Fitting a minibinder to a DUF1795 protein

This site poses a problem of mixed chemistry. Strands and a helix present hydrophobic side chains interspersed with serine, threonine and glutamine, so a binder has to cover nonpolar surface while offering hydrogen bonds to the polar groups it takes out of water. The target is a DUF1795 domain-containing protein from Morganellaceae. All structures and outcomes described here are predictions from a structural model, plausible but untested by experiment.

The target sequence is: MNNTHDLAPFHFNQGSVMLPASWQDASILVLNSQDEKNGTSFTVSRDNLPWGLAFSQFAEREMTAISKQLKDYEAITHESGELNNFETETFEFRWRAPSGPVHQLMLLLNVPEQVLIFTGTCQGEMTATQREQMLAMMATFQPRDGQTDNG

The starting minibinder, of 64 residues, is: MSRRERIIERLEEVLDENGIYVYGDLSGIGLSDDDFEELVDLMEKATNTLIAKLIIAVIFASNQ

Folding the sequences together gives this model.
Amino acid sequence: MNNTHDLAPFHFNQGSVMLPASWQDASILVLNSQDEKNGTSFTVSRDNLPWGLAFSQFAEREMTAISKQLKDYEAITHESGELNNFETETFEFRWRAPSGPVHQLMLLLNVPEQVLIFTGTCQGEMTATQREQMLAMMATFQPRDGQTDNG
Amino acid sequence: MSRRERIIERLEEVLDENGIYVYGDLSGIGLSDDDFEELVDLMEKATNTLIAKLIIAVIFASNQ
């Protein structure tokens, strides 16, 4: 049965369309800084939280898989927290890519309907300044449906 | 078709198979062909989509 009253807006830069709830945004936002001497990227991506799995269990399962597959994987920090009242798990690690050593900072965010993933990446070492910048950019996240000031 | 173009085509196929879309010019990636190809190979072998997303982040970090 076609159920058109279950449509919700899907927003993109130019506007929105109405889509059934079963459609998911599969896009990855990729940003680069042109000012950095070392290669950097900041990405926003998505995943699904399997029904019946706690968010922290999901995060640990994913990091276990990552630690087994990435060459020379080295965990640096792990922190559980909140951002805009959503649970977060933030992982910092290094590994050796074919292009050389990389340093990644990954924040998983438990939002309605999905896991939102922010990843800051530096080729080589991530300086303290770069780390602070990546975290600051992630911390500015604000959900669109929460028009916070004028209701 | 150049080797670089074939690697990009493989990347696009891996992204499509995983239901992932990356908007932008993939030809501007500043990796050697060998390094780029090995990263795409790693994406193809990734057993979960988060690993592929971490590799995408590395590929685009080289865009200088």

The binder lays its third helix across the site, presenting Leu50, Ile51, Lys53, Leu54, Ala57, Val58, Phe60 and Ala61. Its second helix lies against the target loop around Pro98, and its Tyr21 makes backbone hydrogen bonds with target Ala26 and Ile28. Each variant makes changes to the running best, initially the starting binder, and these carry forward only if it ranks higher.

G19M + E38W ranks lower than the starting design. Binder Gly19 originally grazes target Ala26, while binder Glu38 rests against target Pro98. The variant cannot be placed reliably, so its new contacts are unknown. The loop may need glycine's backbone freedom, or tryptophan may be too bulky, but the effects cannot be separated.

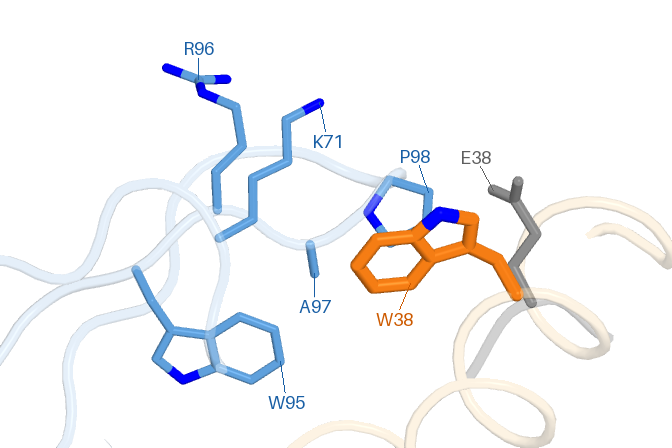
E38W near target Trp95 and Pro98, with the old side chain gray, the new one orange and target residues blue. Throughout, dashed lines are the polar contacts of just the one model drawn; the description keeps to bonds found in a majority of the models.

I51L + I56L scores about level with the starting design. Binder position 51 keeps target Ile66 and Gln69 and trades Ala65 for Leu70, while position 56 stays at the fringe of target Ile28. Moving a branch point preserves size and hydrophobicity, which probably explains the tolerance.

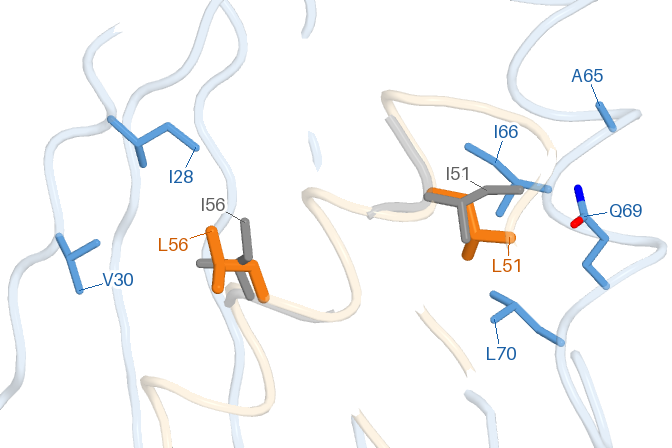
I51L + I56L with target Ile28, Ala65, Ile66, Gln69 and Leu70.

With L39A + L42Q, computed binding goes down. Both binder leucines lie against target Pro98 beforehand. Afterwards the alanine hardly reaches it, and the glutamine meets target Trp95 instead. Nonpolar cover of the proline shrinks, but these contacts do not establish which change is costly, or why.

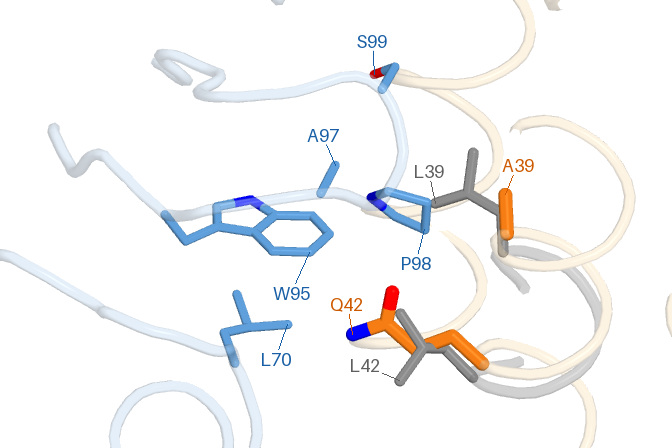
L39A + L42Q beside target Trp95 and Pro98.

T47K + N48T ranks higher and becomes the running best. Binder Lys47 keeps the backbone hydrogen bond to target Gln69 but gives up threonine's side-chain bond, and binder Asn63 loses its bond to target Asn32. Binder Thr48 hydrogen-bonds to target Glu62, as asparagine does, and also nestles against it. Threonine's pairing of hydroxyl and methyl groups may suit that spot, although neither change is tested alone.

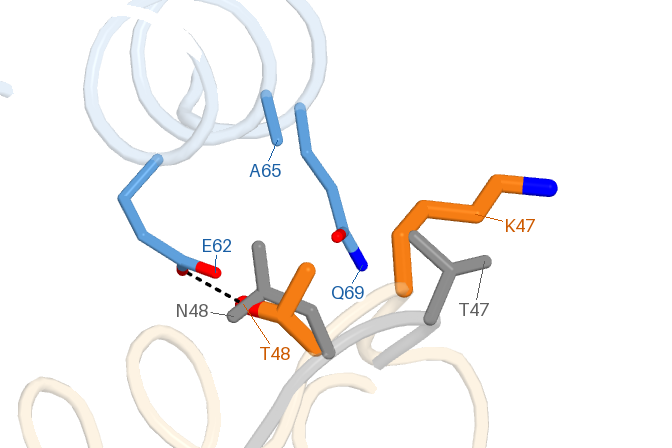
T47K + N48T with target Glu62, Ala65 and Gln69.

A46S + F60S is a poorer predicted binder. Binder position 46 only brushes target Gln69 in either form. Binder Phe60, however, covers target Val30 and bonds through its backbone to target Asn32, and serine leaves just glancing contacts there. Uncovering the valine is the likelier cost.

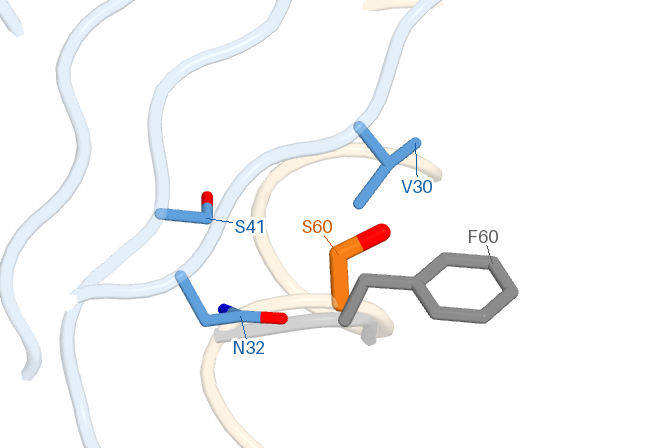
F60S near target Val30, Asn32 and Ser41.

L39R + A57F scores far below the running best. Beforehand, binder Leu39 touches target Pro98, and binder Ala57 sits close enough to the sheet for a backbone hydrogen bond to target Ser41. No dependable arrangement emerges for the variant. A phenyl ring may not fit so close to the strands, though the arginine could also contribute.

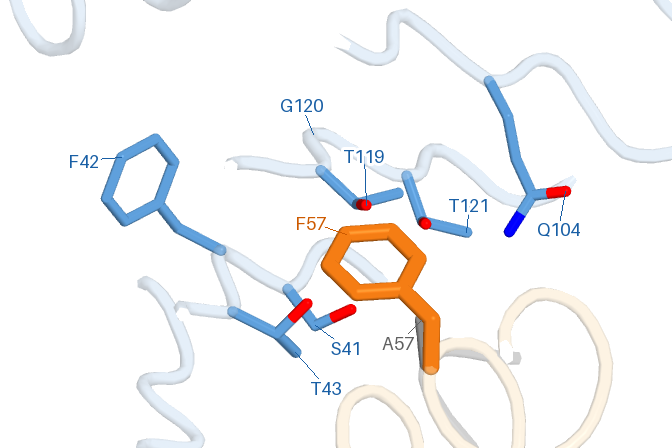
A57F laid onto the earlier design's pose, among target Ser41, Thr43, Gln104, Thr119 and Thr121.

Computed binding goes up with E38Q + S62N, and both changes carry forward. Binder Gln38 lies against target Pro98 as glutamate does, and binder Asn62 takes over serine's hydrogen bond to target Gln123. Since the partners are the same, the contacts do not explain the gain. Removing a charge beside the proline or improving the bond's geometry are both possibilities.

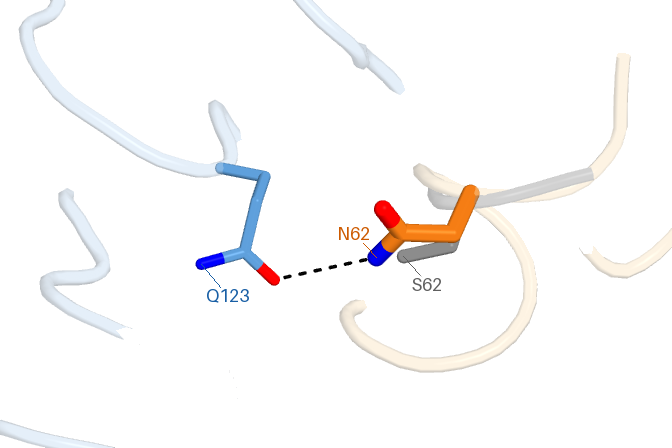
S62N beside target Gln123.

L39P + N63S ranks far lower. Binder Pro39 still meets target Pro98, while position 63 loses its faint contact with target Asn32. Elsewhere, target Ser99 loses binder Asp35 and gains a hydrogen bond from binder Asn62. Proline lacks the amide hydrogen that a helix relies on, so distortion of the second helix is a reasonable inference.

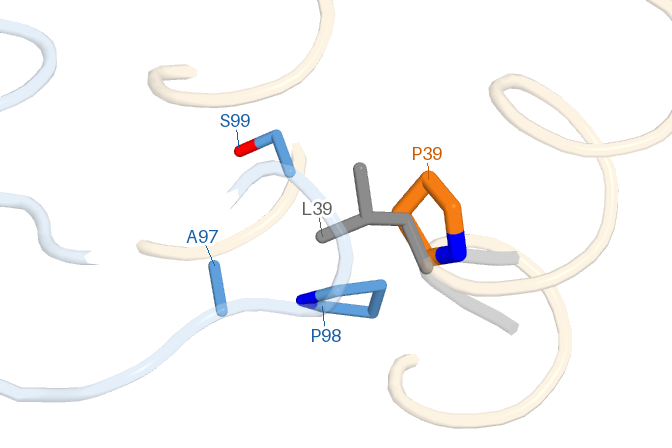
L39P near target Ala97, Pro98 and Ser99.

T48K + F60N is a much poorer predicted binder. Locally it looks attractive: binder Lys48 forms a salt bridge with target Glu62, and binder Asn60 stays on target Val30 while exchanging the bond to Asn32 for bonds to Ser41 and the Leu31 backbone. However, binder Lys45 and Lys47 lose their backbone bonds to target Gln69, and binder Thr49 loses its bond to target Asp47. The new polar contacts apparently fail to repay a loosened loop.

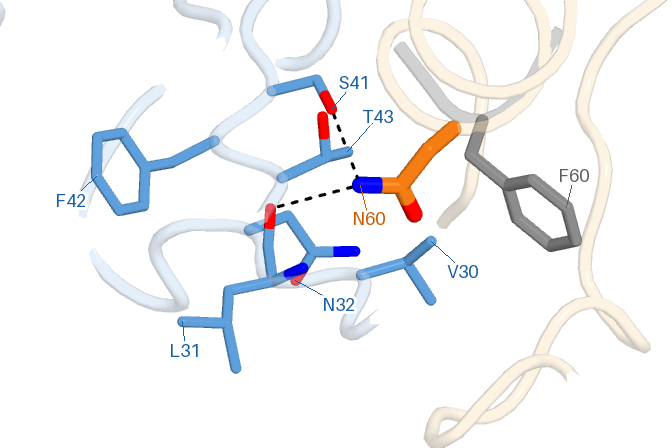
F60N with target Val30, Leu31, Asn32 and Ser41.

D35A + L50M leaves computed binding about unchanged. Binder Ala35 retains target Pro98 but loses Ser99. Binder Met50 keeps leucine's partners, target Glu62, Ile66, Met106 and Ile117, and extends to Phe58 and Leu108. The pocket seems to accept a longer, flexible nonpolar chain, though any benefit could be masked by the other change.

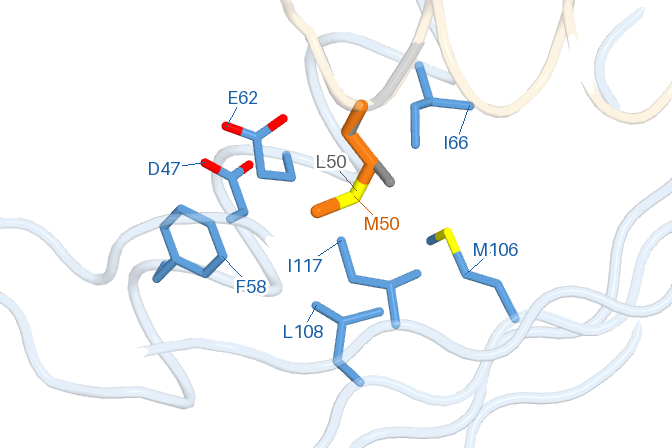
L50M among target Phe58, Ile66, Met106, Leu108 and Ile117.

With T48K + A61L, computed binding drops steeply. Binder Lys48 loses threonine's hold on target Glu62 and finds no lasting partner. Binder Leu61 reaches target Gly39, Thr121 and Gln123, but exchanges alanine's backbone bond with target Thr40 for one to Asn32. The bonds to target Gln69 and Asp47 vanish again, which casts suspicion on the shared lysine without clearing the leucine.

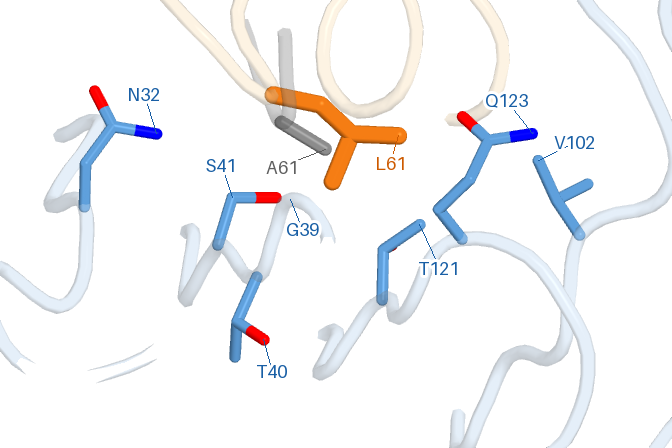
A61L near target Asn32, Gly39, Thr40, Thr121 and Gln123.

F60L + N63I roughly ties with the running best. Binder Leu60 preserves both the cover of target Val30 and the backbone bond to target Asn32, which position 63 only skims before and after. This suggests that position 60 can do its job without an aromatic ring.

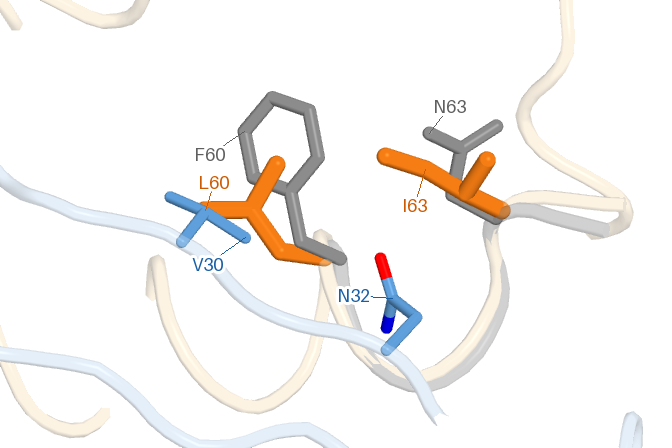
F60L + N63I beside target Val30 and Asn32.

L26F + L39T scores above the running best and replaces it. Binder position 26 has no persistent target contact in either form, and binder Thr39 touches target Pro98 less than leucine does. Elsewhere, binder Val58 gains contact with target Trp95, while binder Thr49 loses its bond to target Asp47. The contacts give no clear explanation, and an adjustment within the binder's own fold is only a possibility.

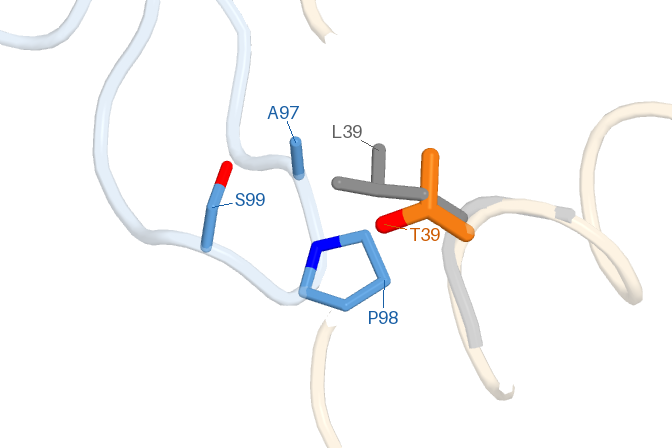
L39T near target Ala97, Pro98 and Ser99.

R4K + L42E ranks lower. Binder position 4 stays out of contact with the target, while position 42 moves from target Trp95 to Pro98. Taking leucine off an indole ring could be costly, but so could altering the first helix, and this pair cannot distinguish them.

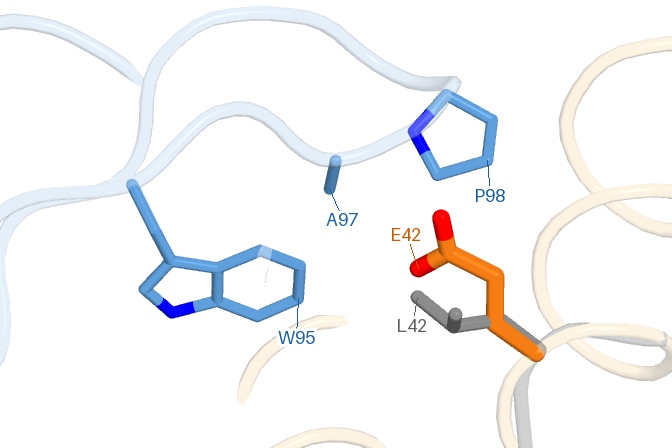
L42E with target Trp95, Ala97 and Pro98.

Q38V + A61R scores far below the running best. Binder Val38 maintains the contact with target Pro98. Binder Arg61 stretches beyond alanine's partner, target Thr40, to touch Gly39 and Thr121 and hydrogen-bond with Ser99 and Gln123. Meanwhile binder Asp35, Val58 and Phe60 come away from target Pro98, Trp95 and Val30, respectively. The long side chain probably displaces the helix, gaining polar contacts at the expense of nonpolar ones.

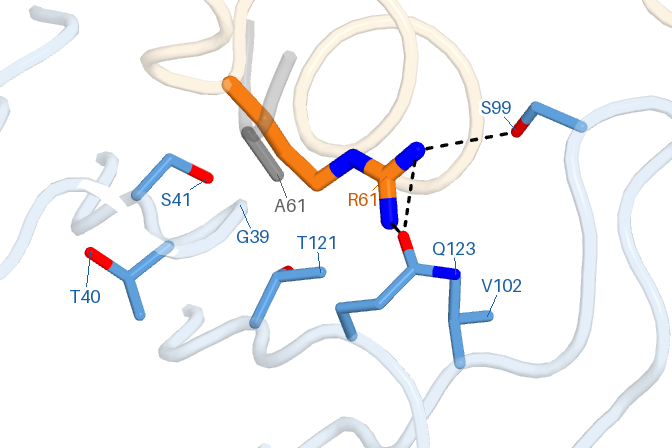
A61R among target Gly39, Thr40, Ser99, Thr121 and Gln123.

R10T + F60L is a poorer predicted binder. Binder position 10 has no stable target partner before or after, and Leu60 again keeps phenylalanine's contacts. Binder Lys53 leaves target Ile28, and binder Asn63 loses its regained bond to target Asn32. Given the earlier tolerance of F60L, an indirect effect of R10T is plausible, perhaps because threonine favors helices less than arginine does.

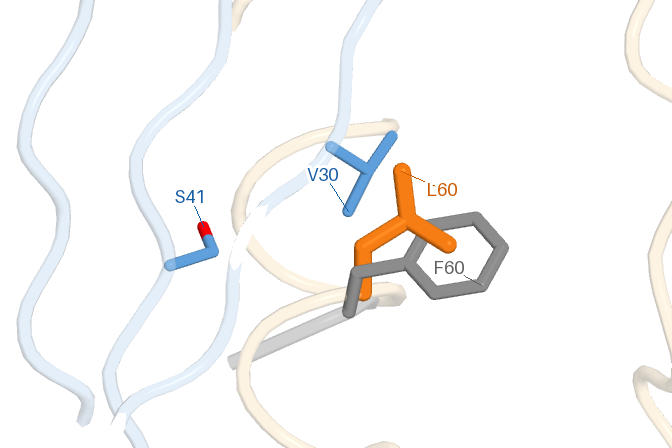
F60L near target Val30 and Ser41.

L42E + I56L ranks about the same as the running best. Binder Glu42 again swaps target Trp95 for Pro98, and position 56 remains marginal to target Ile28. Glutamate can therefore be accommodated here, which hints that the earlier decline involves R4K or that particular combination.

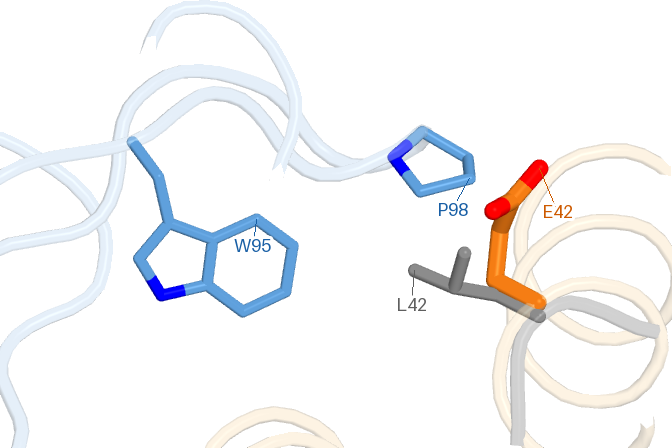
L42E beside target Trp95 and Pro98.

Computed binding falls sharply with I20E + L54Y. In the running best, binder Ile20 leans on target Ile28, and binder Leu54 sits among target Ile66, Phe93, Gln104 and Met106, with a backbone bond to the glutamine. The variant's position on the target is uncertain. A charge against isoleucine or a large phenol in the leucine's pocket could each be responsible.

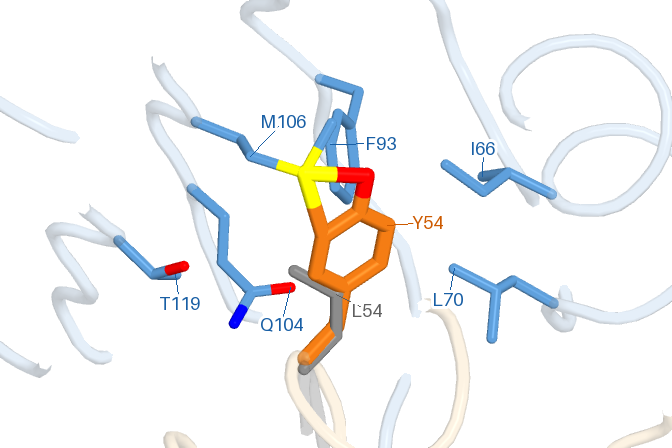
L54Y among target Ile66, Phe93, Gln104 and Met106.

K45N + F60L scores about even with the running best. Binder Asn45 keeps the bond to target Gln69, understandably since it comes from the backbone, and binder Leu60 holds target Val30 and Asn32. Binder Lys53 and Asn63 lose the same contacts as in R10T + F60L, so those losses alone seem insufficient to explain that variant's decline.

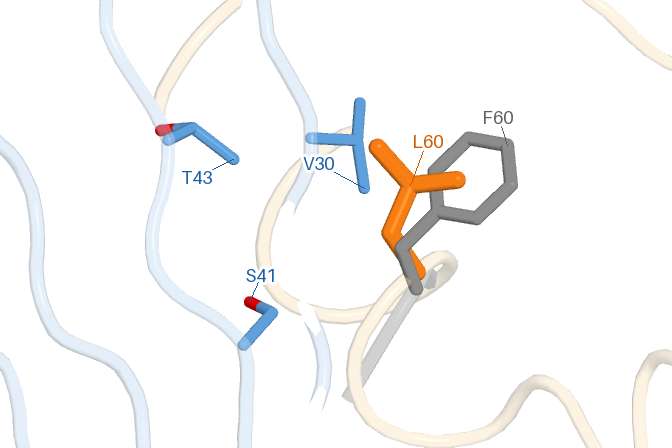
F60L with target Val30, Ser41 and Thr43.

The best design overall carries L26F + E38Q + L39T + T47K + N48T + S62N. It ranks far higher than the start, and its interface is predicted with confidence.

Its sequence is: MSRRERIIERLEEVLDENGIYVYGDFSGIGLSDDDFEQTVDLMEKAKTTLIAKLIIAVIFANNQ

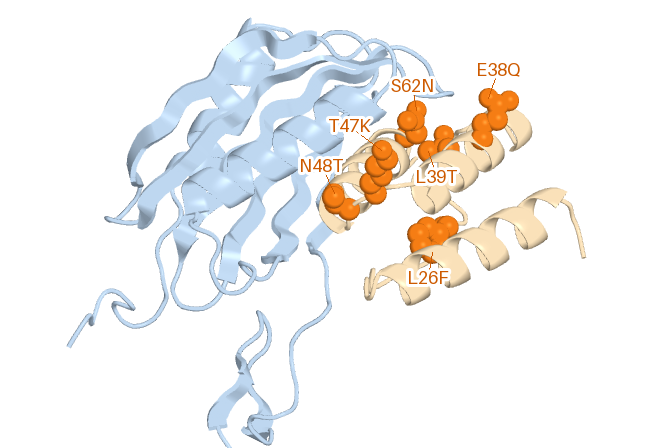
The whole final complex, with the target pale blue, the binder pale orange and side chains that differ from the start as orange spheres.

The predictions favor a binder whose third helix offers nonpolar side chains of carefully limited size. Binder Leu50, Ile51 and Leu54 cover the region around target Ile66 and Met106, binder Ile55 and Val58 meet target Trp95, and binder Phe60 covers target Val30. Similar residues appear acceptable, including methionine at 50 and leucine at 51 or 60. Alanine is favored at binder positions 57 and 61, where the helix approaches the sheet.

Around that core, the favored binder has Ile20 and Lys53 against target Ile28, Tyr21 paired with the target backbone, Thr48 at target Glu62, and backbone bonds from positions 45 and 47 to target Gln69. Neutral amides at binder positions 38 and 62 are favored together, beside target Pro98 and Gln123, while positions 39 and 42 need not be leucine.

Because changes come in pairs, the warnings are inferences. The predictions argue against bulk at binder positions 54, 57 and 61, small polar residues at 60, lysine at 48, charge at 20 and proline within the second helix. They also discourage adding contacts that cost the binder its existing backbone bonds or nonpolar cover.